# Reviewing swaps in a minibinder against RuvC

The surface this binder covers on RuvC combines the exposed edge of a β-strand, the face of a neighbouring helix and a nearby loop, with charged side chains set among hydrophobic ones. The target, from a bacterium of the Terrabacteria group, is the crossover junction endodeoxyribonuclease that cuts Holliday junctions in DNA.

Target sequence: MNRTRPPLTVVGLDPGLANLGLGAVREVGRAVTLLGAKLVRTSPSAEQSARLETLYREVSRFFALYEPDVLALEGQYFHRQREVAFKVGQACGVCLLAAQEHGLEVVEYGPMQVKQALVGTGRASKAQVGYMVRATLGLKETPESHHVADALALALTHLSARQFQLLR

Starting binder, 64 residues: DDDELDEIEARLRRAVASMSNDPGTTTEVFLPARDGPLLAFTFEEPVTEASFQRQLARVRRRRR

Predicted structure:
């Protein structure tokens, strides 16, 4: 058999209570195609549990729409503000529940892993990561929201890790 | 061209149909065009046919 791996659809997810980014990409051979992306913003005036329910439903329906094989999620995220880390954790929880219900493989990547995979250094800036996302996907412009760019970066990180495994 | 715009409309309708339609939620949908730009559609939920057509019309004007 040739060394080409079967096609793979990956959803990357940047969790957050106020803003949640989703991006779906598909690799066929060496070609990487953007299928679509979504940014969900919930109202800060809504009850926190209602916001989490909205995120759960939007994520689950995004999985149903694109039928990914893998969810690439941001791994444990260190944040100086404990309140922010807690809310990100709550959003992660509902995303993991949706992934489990859809039978997805879940893989986690930290910020330095993403930077290393996409830019070649763990010390890369977010701007450099965004540029590599845009260049890799052939986009003329990136979304203004970093959340979608970060979600796409996670998905592309997984595709990069997959290709590296092939070279073993 | 016109076939691509019809395809984009169909994809957008599927994406909108999958939304939760919770009041107070804002959703941006991003769909790739064949020539490489990322098309952005912004909705305040619940999405209406009027708001859907306004977003689609903006993209059609830019691509003519």
């Amino acid at each position: 058999m040739n060394r080409t791996r079967p096609p793979l659809t990956v959803v990357g997810l940047d969790p957050g209570l106020a803003n949640l980014g989703l991006g779906a990409v598909r690799e066929v051979g060496r070609a990487v195609t953007l299928l679509g992306a979504k940014l969900v913003r919930t109202s800060p005036s809504a009850e926190q549990s209602a916001r989490l329910e909205t995120l759960y439903r939007e994520v689950s329906r995004f999985f149903a729409l694109y039928e990914p094989d893998v969810l690439a999620l941001e791994g444990q995220y260190f944040h100086r503000q404990r309140e922010v880390a807690f809310k990100v954790g709550q959003a992660c929880g509902v995303c993991l529940l949706a992934a489990q219900e859809h039978g997805l493989e879940v893989v986690e990547y930290g910020p330095m892993q993403v930077k290393q995979a996409l830019v070649g250094t763990g010390r890369a800036s977010k701007a450099q990561v965004g540029y590599m996302v845009r260049a890799t996907l052939g986009l003329k412009e990136t979304p203004e929201s970093h959340h979608v760019a970060d979600a796409l970066a996670l998905a592309l990180t997984h595709l990069s890790a997959r290709q590296f495994q092939l070279l073993r | 061209d016109d076939d691509e715009l019809d395809e984009i409309e169909a994809r957008l309708r599927r994406a909108v149909a999958s939304m939760s339609n919770d009041p107070g939620t804002t959703t941006e949908v991003f769909l790739p065009a064949r020539d490489g730009p990322l098309l952005a559609f912004t909705f305040e939920e619940p999405v209406t046919e009027a708001s859907f057509q306004r977003q689609l019309a903006r993209v059609r004007r830019r691509r003519r």

All structures and outcomes here are model predictions, and none has been checked by experiment.

In the starting design, the binder's first strand runs alongside the target's strand, with Thr26, Glu28 and Phe30 making backbone hydrogen bonds to target Arg41, Leu39 and Ala37. The binder loop containing Met19, Ser20 and Asp22 lies against the target helix that carries Thr54, Arg57, Glu58 and Arg61. Each variant is built on the best design so far and compared with it.

## Thr27 to Val

Put simply, Thr27 to Val is predicted to make the binder stick to the target more tightly. This residue sits in the binder's first strand and rests against target Lys38 before and after the swap. Farther away, the backbone of binder Asp35 gains a hydrogen bond to target Lys140.

Valine keeps threonine's branched, strand-friendly shape but has a methyl in place of the hydroxyl, which probably suits the hydrocarbon stem of the lysine better. Val27 is carried forward.

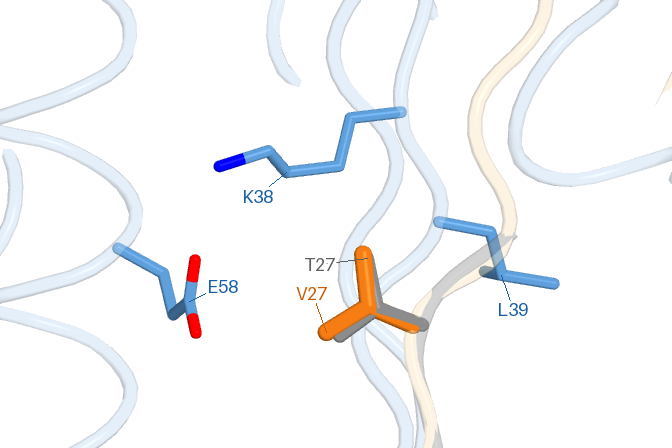
Thr27 to Val near target Lys38, Leu39 and Glu58, with the old side chain in gray, the new one in orange and the target's residues in blue. The close-ups each come from a single predicted structure, whose polar contacts are dashed; the discussion ignores those that don't recur across predictions.

## Ser18 to Asn, Ser20 to Asn and Pro32 to Glu

Following Ser18 to Asn, Ser20 to Asn and Pro32 to Glu, predicted binding is greatly reduced. Beforehand, binder Ser18 only grazes target Arg61 and Leu65, Ser20 lies against Arg57 and hydrogen-bonds to Glu58, and Pro32 rests on target Leu34 and Leu35.

The variant cannot be placed reliably on the target, so its contacts are unknown. A charge beside the leucines could be costly, as could a larger residue at position 20, but the effects cannot be separated. All three swaps are dropped.

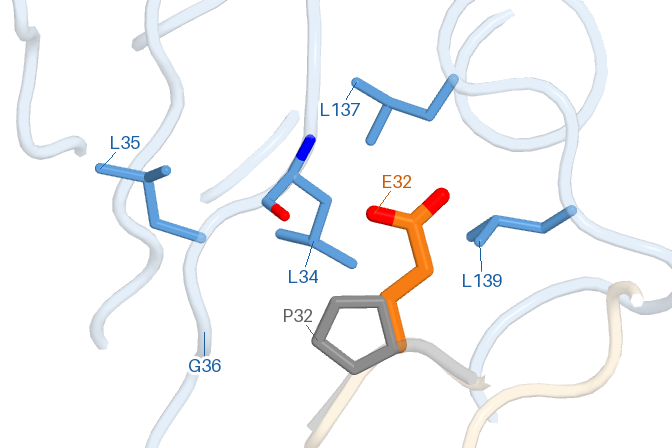
Pro32 to Glu, with the variant laid onto the earlier design's pose, near target Leu34, Leu35, Gly36, Leu137 and Leu139.

## Pro32 to Phe

In the Pro32 to Phe variant, the modelled bond with the target is far weaker than in the best design so far. Proline, at the end of the binder's first strand, contacts target Leu34 and Leu35; with phenylalanine, no dependable binding arrangement emerges.

Hydrophobic character alone is evidently not enough here. The site may need proline's compactness, or the binder may need its restraint on the backbone. Pro32 stays.

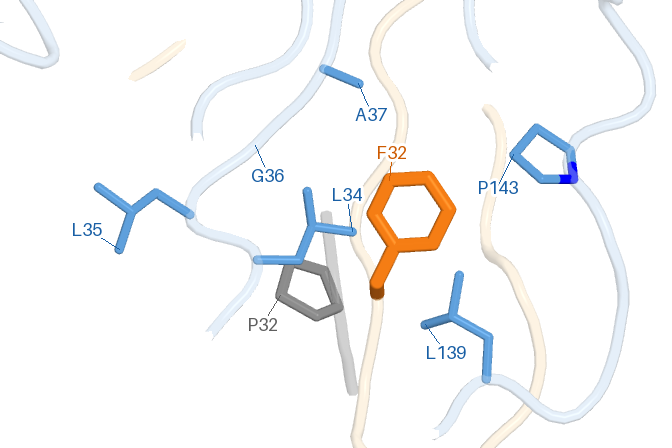
Pro32 to Phe near target Leu34, Leu35, Gly36, Ala37, Leu139 and Pro143.

## Glu45 to Gln

With Glu45 to Gln, predicted recognition of the target is better. The glutamate, in the binder's second strand, puts a negative charge close to that of target Glu58. Glutamine forms a hydrogen bond with that same residue.

The amide has nearly the same reach as the acid, but is neutral and can donate hydrogen bonds, so the gain likely comes from turning a repulsion into an attraction. Gln45 is kept.

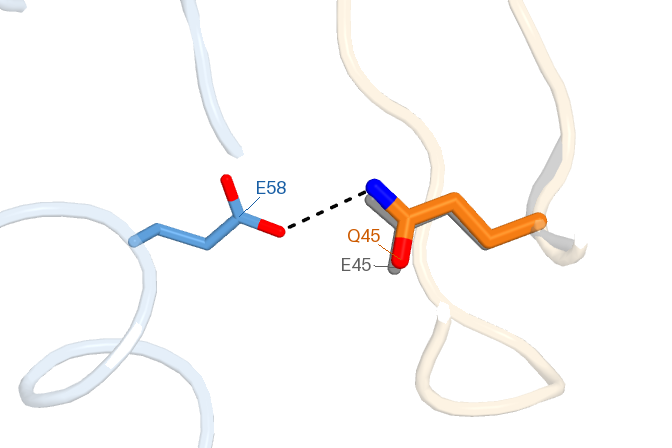
Glu45 to Gln beside target Glu58.

## Asp22 to Ala

For this binder, Asp22 to Ala is expected to be roughly neutral for binding. The aspartate, in a binder loop, touches and hydrogen-bonds to target Thr54 and forms a salt bridge with Arg57. Alanine retains only the contact with Thr54.

These polar interactions seem to add little, perhaps because water competes well for the same partners. Asp22 remains in place.

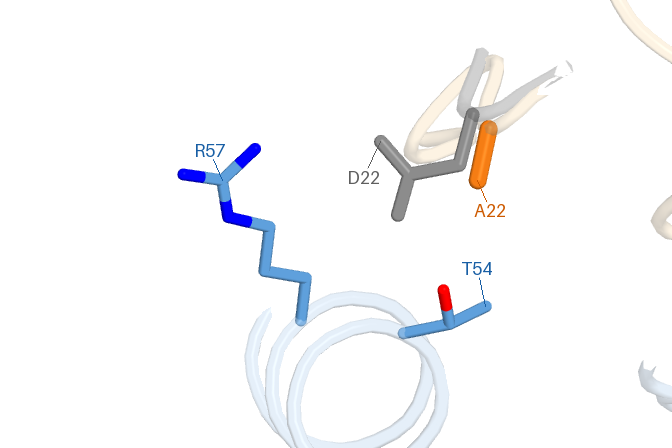
Asp22 to Ala beside target Thr54 and Arg57.

## Val27 to Ala

Val27 to Ala makes the binder hold the target less tightly in the model. Both side chains touch target Lys38, so the contact partner alone does not explain the loss. Alanine presumably covers less of the lysine's stem, and it is also a poorer strand former. Val27 is retained.

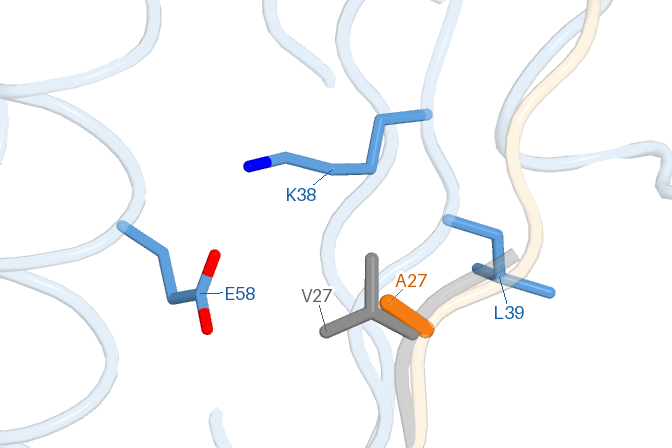
Val27 to Ala near target Lys38, Leu39 and Glu58.

## Leu5 to Asp, Met19 to Leu and Pro37 to Ser

Following Leu5 to Asp, Met19 to Leu and Pro37 to Ser, computed binding is enhanced. Position 5, in the binder's first helix, has no lasting target contact in either form. Leu19 keeps methionine's backbone hydrogen bond to target Arg61 and adds contact with target Lys38. In the second strand, Ser37 only brushes target Lys140, where proline sat against it.

Meanwhile, binder Asp35 comes to lie on Lys140 and forms a salt bridge with it, and binder Leu38 loses touch with target Leu34. Either the added cover for Lys38 or the new charge pair could help, but no single swap can take the credit. All three are carried forward.

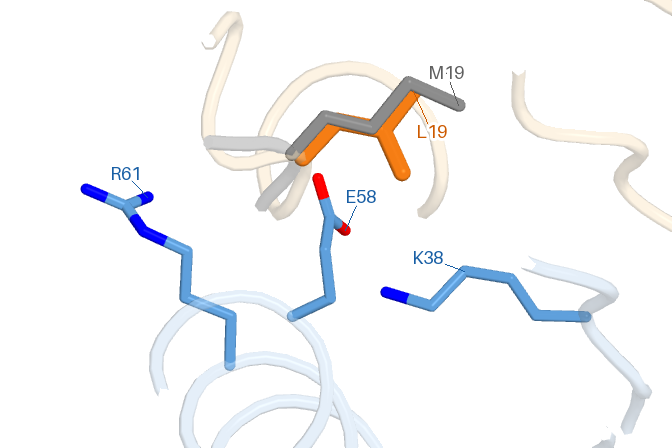
Met19 to Leu near target Lys38, Glu58 and Arg61.

## Thr26 to Val, Phe30 to Pro and Leu38 to Pro

With Thr26 to Val, Phe30 to Pro and Leu38 to Pro, the predicted bond with the target is much weaker. Before the swaps, binder Thr26 and Phe30 pair through their backbones with target Arg41 and Ala37. Phe30 also contacts target Lys38 and Val148, and binder Leu38 rests on Pro143. Afterwards, the model finds no trustworthy placement.

Proline lacks a backbone NH, so introducing it into both strands plausibly disrupts the pairing or the fold, although the individual effects are unknown. None of these swaps is kept.

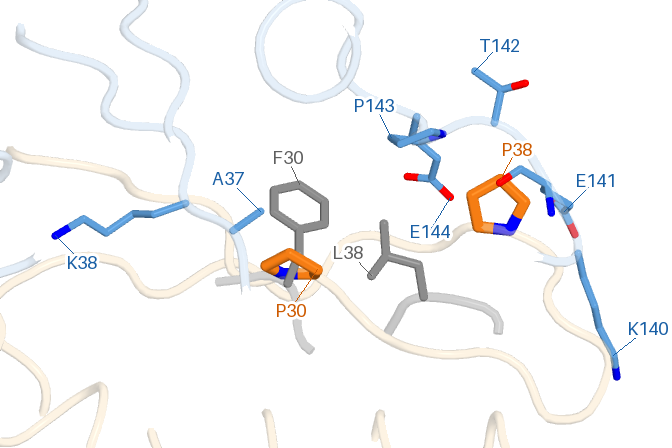
Phe30 to Pro and Leu38 to Pro, with the variant laid onto the earlier design's pose, near target Ala37, Lys38 and the stretch from Lys140 to Glu144.

## Asp35 to Glu

In the Asp35 to Glu variant, predicted recognition of the target is essentially intact. The longer acid in this binder loop preserves the salt bridge with target Lys140 but no longer nestles against it, while binder Pro32 picks up contact with target Leu35. A flexible lysine can probably reach either acid. The design keeps Asp35.

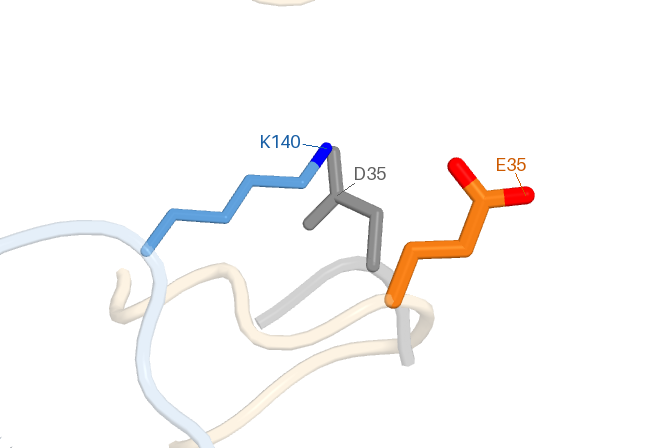
Asp35 to Glu beside target Lys140.

## Val27 to Leu, Val29 to Glu and Gly36 to Ala

Together, Val27 to Leu, Val29 to Glu and Gly36 to Ala severely hinder modelled binding. In the best design so far, binder Val27 lies on target Lys38, Val29 skims target Ala37, and Gly36 makes a backbone hydrogen bond with the backbone of target Lys140. The variant's position is too uncertain for contacts to be read.

Losing the strand-favoring valines could loosen the paired strand, and alanine may not adopt the backbone shape that glycine allows. Any of these could contribute, and all three swaps are set aside.

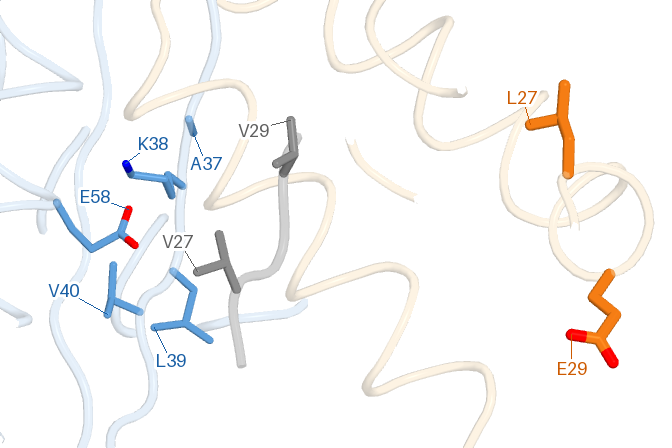
Val27 to Leu and Val29 to Glu, with the variant laid onto the earlier design's pose, near target Ala37, Lys38, Leu39, Val40 and Glu58.

## Arg14 to Lys

Put simply, Arg14 to Lys is expected to leave the binder sticking about as well as before. From the binder's first helix, arginine hardly reaches target Leu65, whereas lysine settles against it. The charge is conserved, and the added contact appears too minor to matter. Arg14 stays.

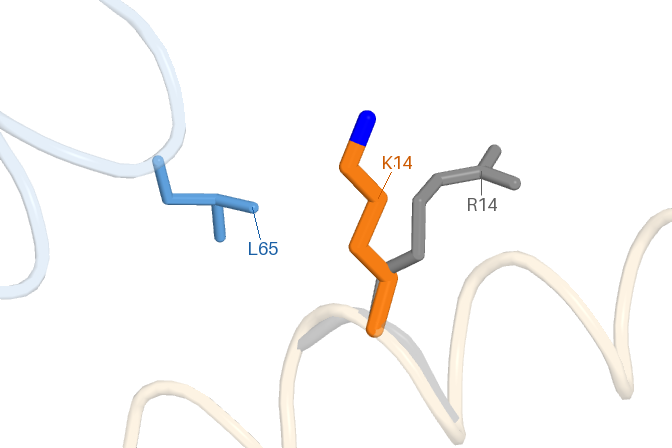
Arg14 to Lys beside target Leu65.

## Ser20 to Asn, Val27 to Phe and Val59 to Ile

After Ser20 to Asn, Val27 to Phe and Val59 to Ile, predicted binding is sharply reduced. Binder Asn20 loses serine's hydrogen bonds to target Glu58 and only skims Arg57 and Arg61. Phe27 contacts target Val40 instead of Lys38. Position 59, in the binder's second helix, has no consistent target contact either way.

The backbone hydrogen bond to target Arg61 passes from binder Leu19 to Ser18, while Ser18 leaves target Leu65 and Asp22 no longer rests on target Thr54. This suggests that added bulk shifts the binder loop along the target helix. The variant is discarded.

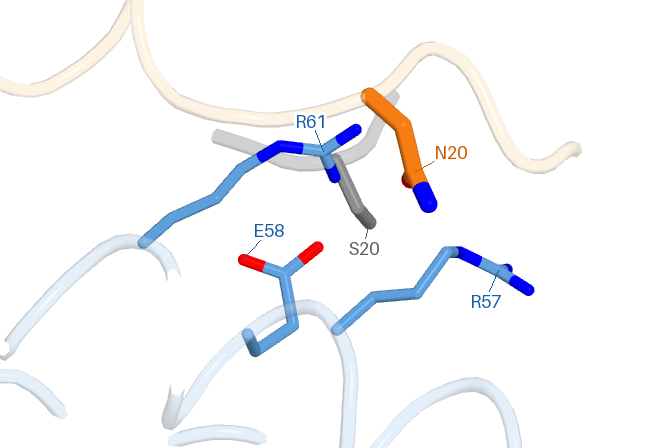
Ser20 to Asn near target Arg57, Glu58 and Arg61.

## Phe30 to Leu

In the Phe30 to Leu variant, the computed bond with the target is about as strong as in the best design so far. Leucine keeps the backbone hydrogen bond and contact with target Ala37, but misses Lys38 and Val148. Binder Glu28 also loses its side-chain contact with target Leu39 and its salt bridge with Arg41.

That these losses cost so little suggests that backbone pairing matters more here than the aromatic ring. Phe30 is retained.

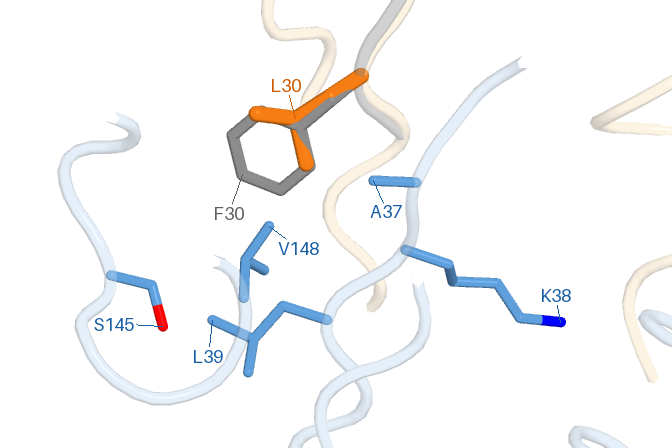
Phe30 to Leu near target Ala37, Lys38, Leu39, Ser145 and Val148.

## Ser18 to Leu

With Ser18 to Leu, modelled recognition of the target is largely unchanged. At the end of the binder's first helix, both residues lie against target Leu65. Elsewhere, binder Pro32 and Leu38 gain contact with target Leu35 and Leu34, respectively.

A leucine suits Leu65 chemically, but this patch may be too exposed to reward it. Ser18 remains.

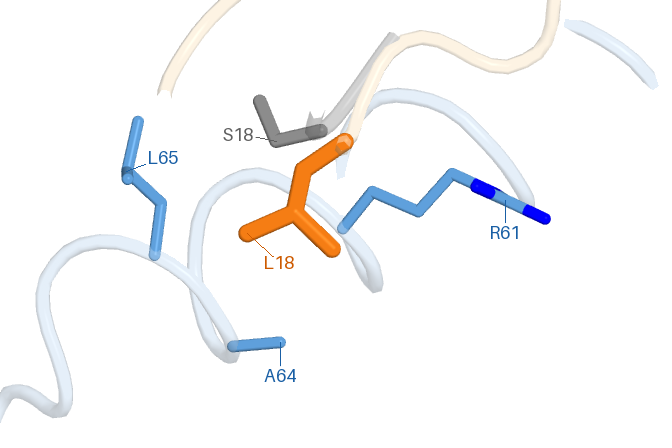
Ser18 to Leu near target Arg61, Ala64 and Leu65.

## Asp22 to Asn

For this binder, Asp22 to Asn makes little difference to predicted binding. The neutral amide keeps the hydrogen bond to target Thr54, but gives up the close fit against it and the salt bridge with Arg57. As with alanine, the charge appears dispensable. Asp22 is left as it is.

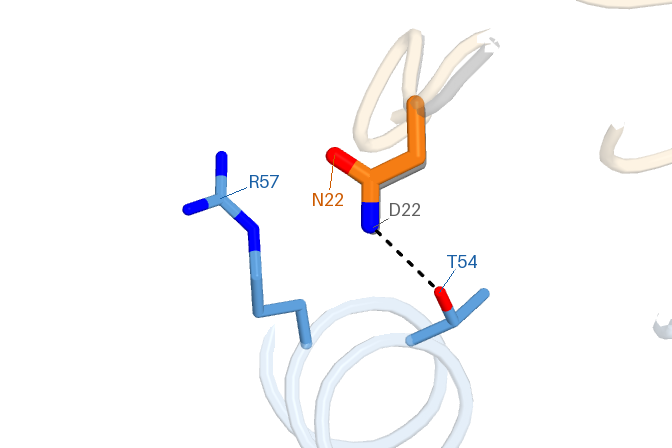
Asp22 to Asn beside target Thr54 and Arg57.

## Val27 to Phe

Val27 to Phe is predicted to make the binder stick less tightly. The ring leaves target Lys38 for Val40 and Glu58. Binder Ser20, Thr25 and Thr26 stop resting against target Glu58, Thr54 and Arg41, respectively, as though the ring wedges the surfaces apart.

The loss is smaller than when this swap comes with Ser20 to Asn and Val59 to Ile, so those probably add to the damage. Val27 stays.

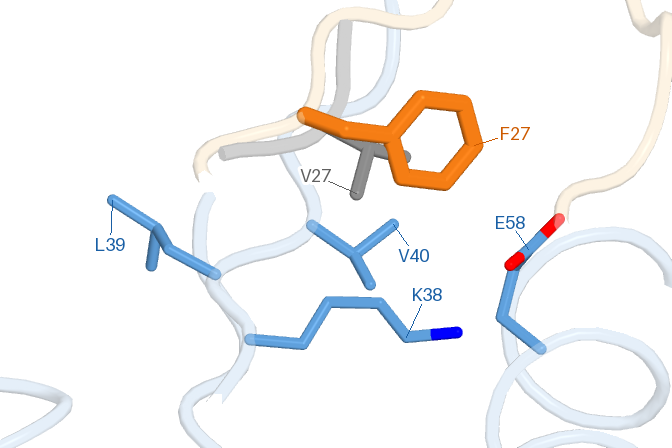
Val27 to Phe near target Lys38, Leu39, Val40 and Glu58.

## The resulting design

The best design overall carries Leu5 to Asp, Met19 to Leu, Thr27 to Val, Pro37 to Ser and Glu45 to Gln. It is predicted to bind far better than the starting design, and its interface is modelled with confidence.

Final binder: DDDEDDEIEARLRRAVASLSNDPGTTVEVFLPARDGSLLAFTFEQPVTEASFQRQLARVRRRRR

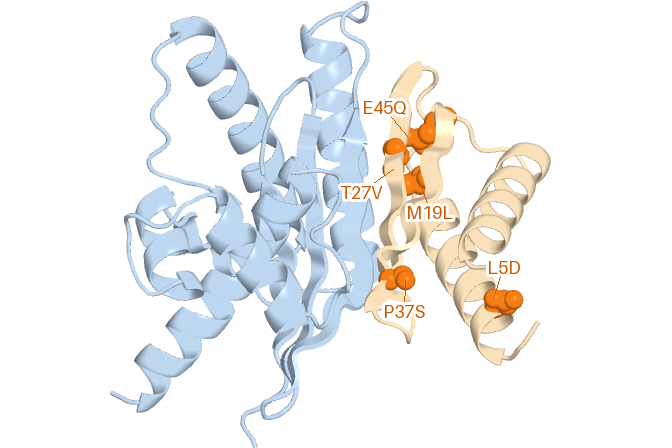
The whole final complex, with the target in pale blue, the binder in pale orange and the side chains that differ from the start as orange spheres.

## What this target wants from a binder

The predictions favor a strand whose backbone, at binder positions 26, 28 and 30, pairs with target Arg41, Leu39 and Ala37. Position 27 does best with a medium-sized, branched, nonpolar side chain against target Lys38: valine outperforms threonine, alanine and phenylalanine. Position 30 accepts phenylalanine or leucine, while position 32 favors its proline beside target Leu34.

At target Glu58, the models prefer a neutral hydrogen-bond donor at binder position 45. Ser20 also bonds to Glu58 and is worth preserving, although it is only ever changed alongside other residues. The best design pairs an acid at position 35 with target Lys140, bonds Gly36 to that lysine's backbone and lays Leu19 on target Lys38, but their separate contributions are unknown. Binder positions 14, 18 and 22 tolerate the alternatives tried.

The predictions argue against an acid at position 45 and an aromatic ring at 27 or 32. Less directly, they also caution against enlarging Ser20 or adding prolines within the binder's strands.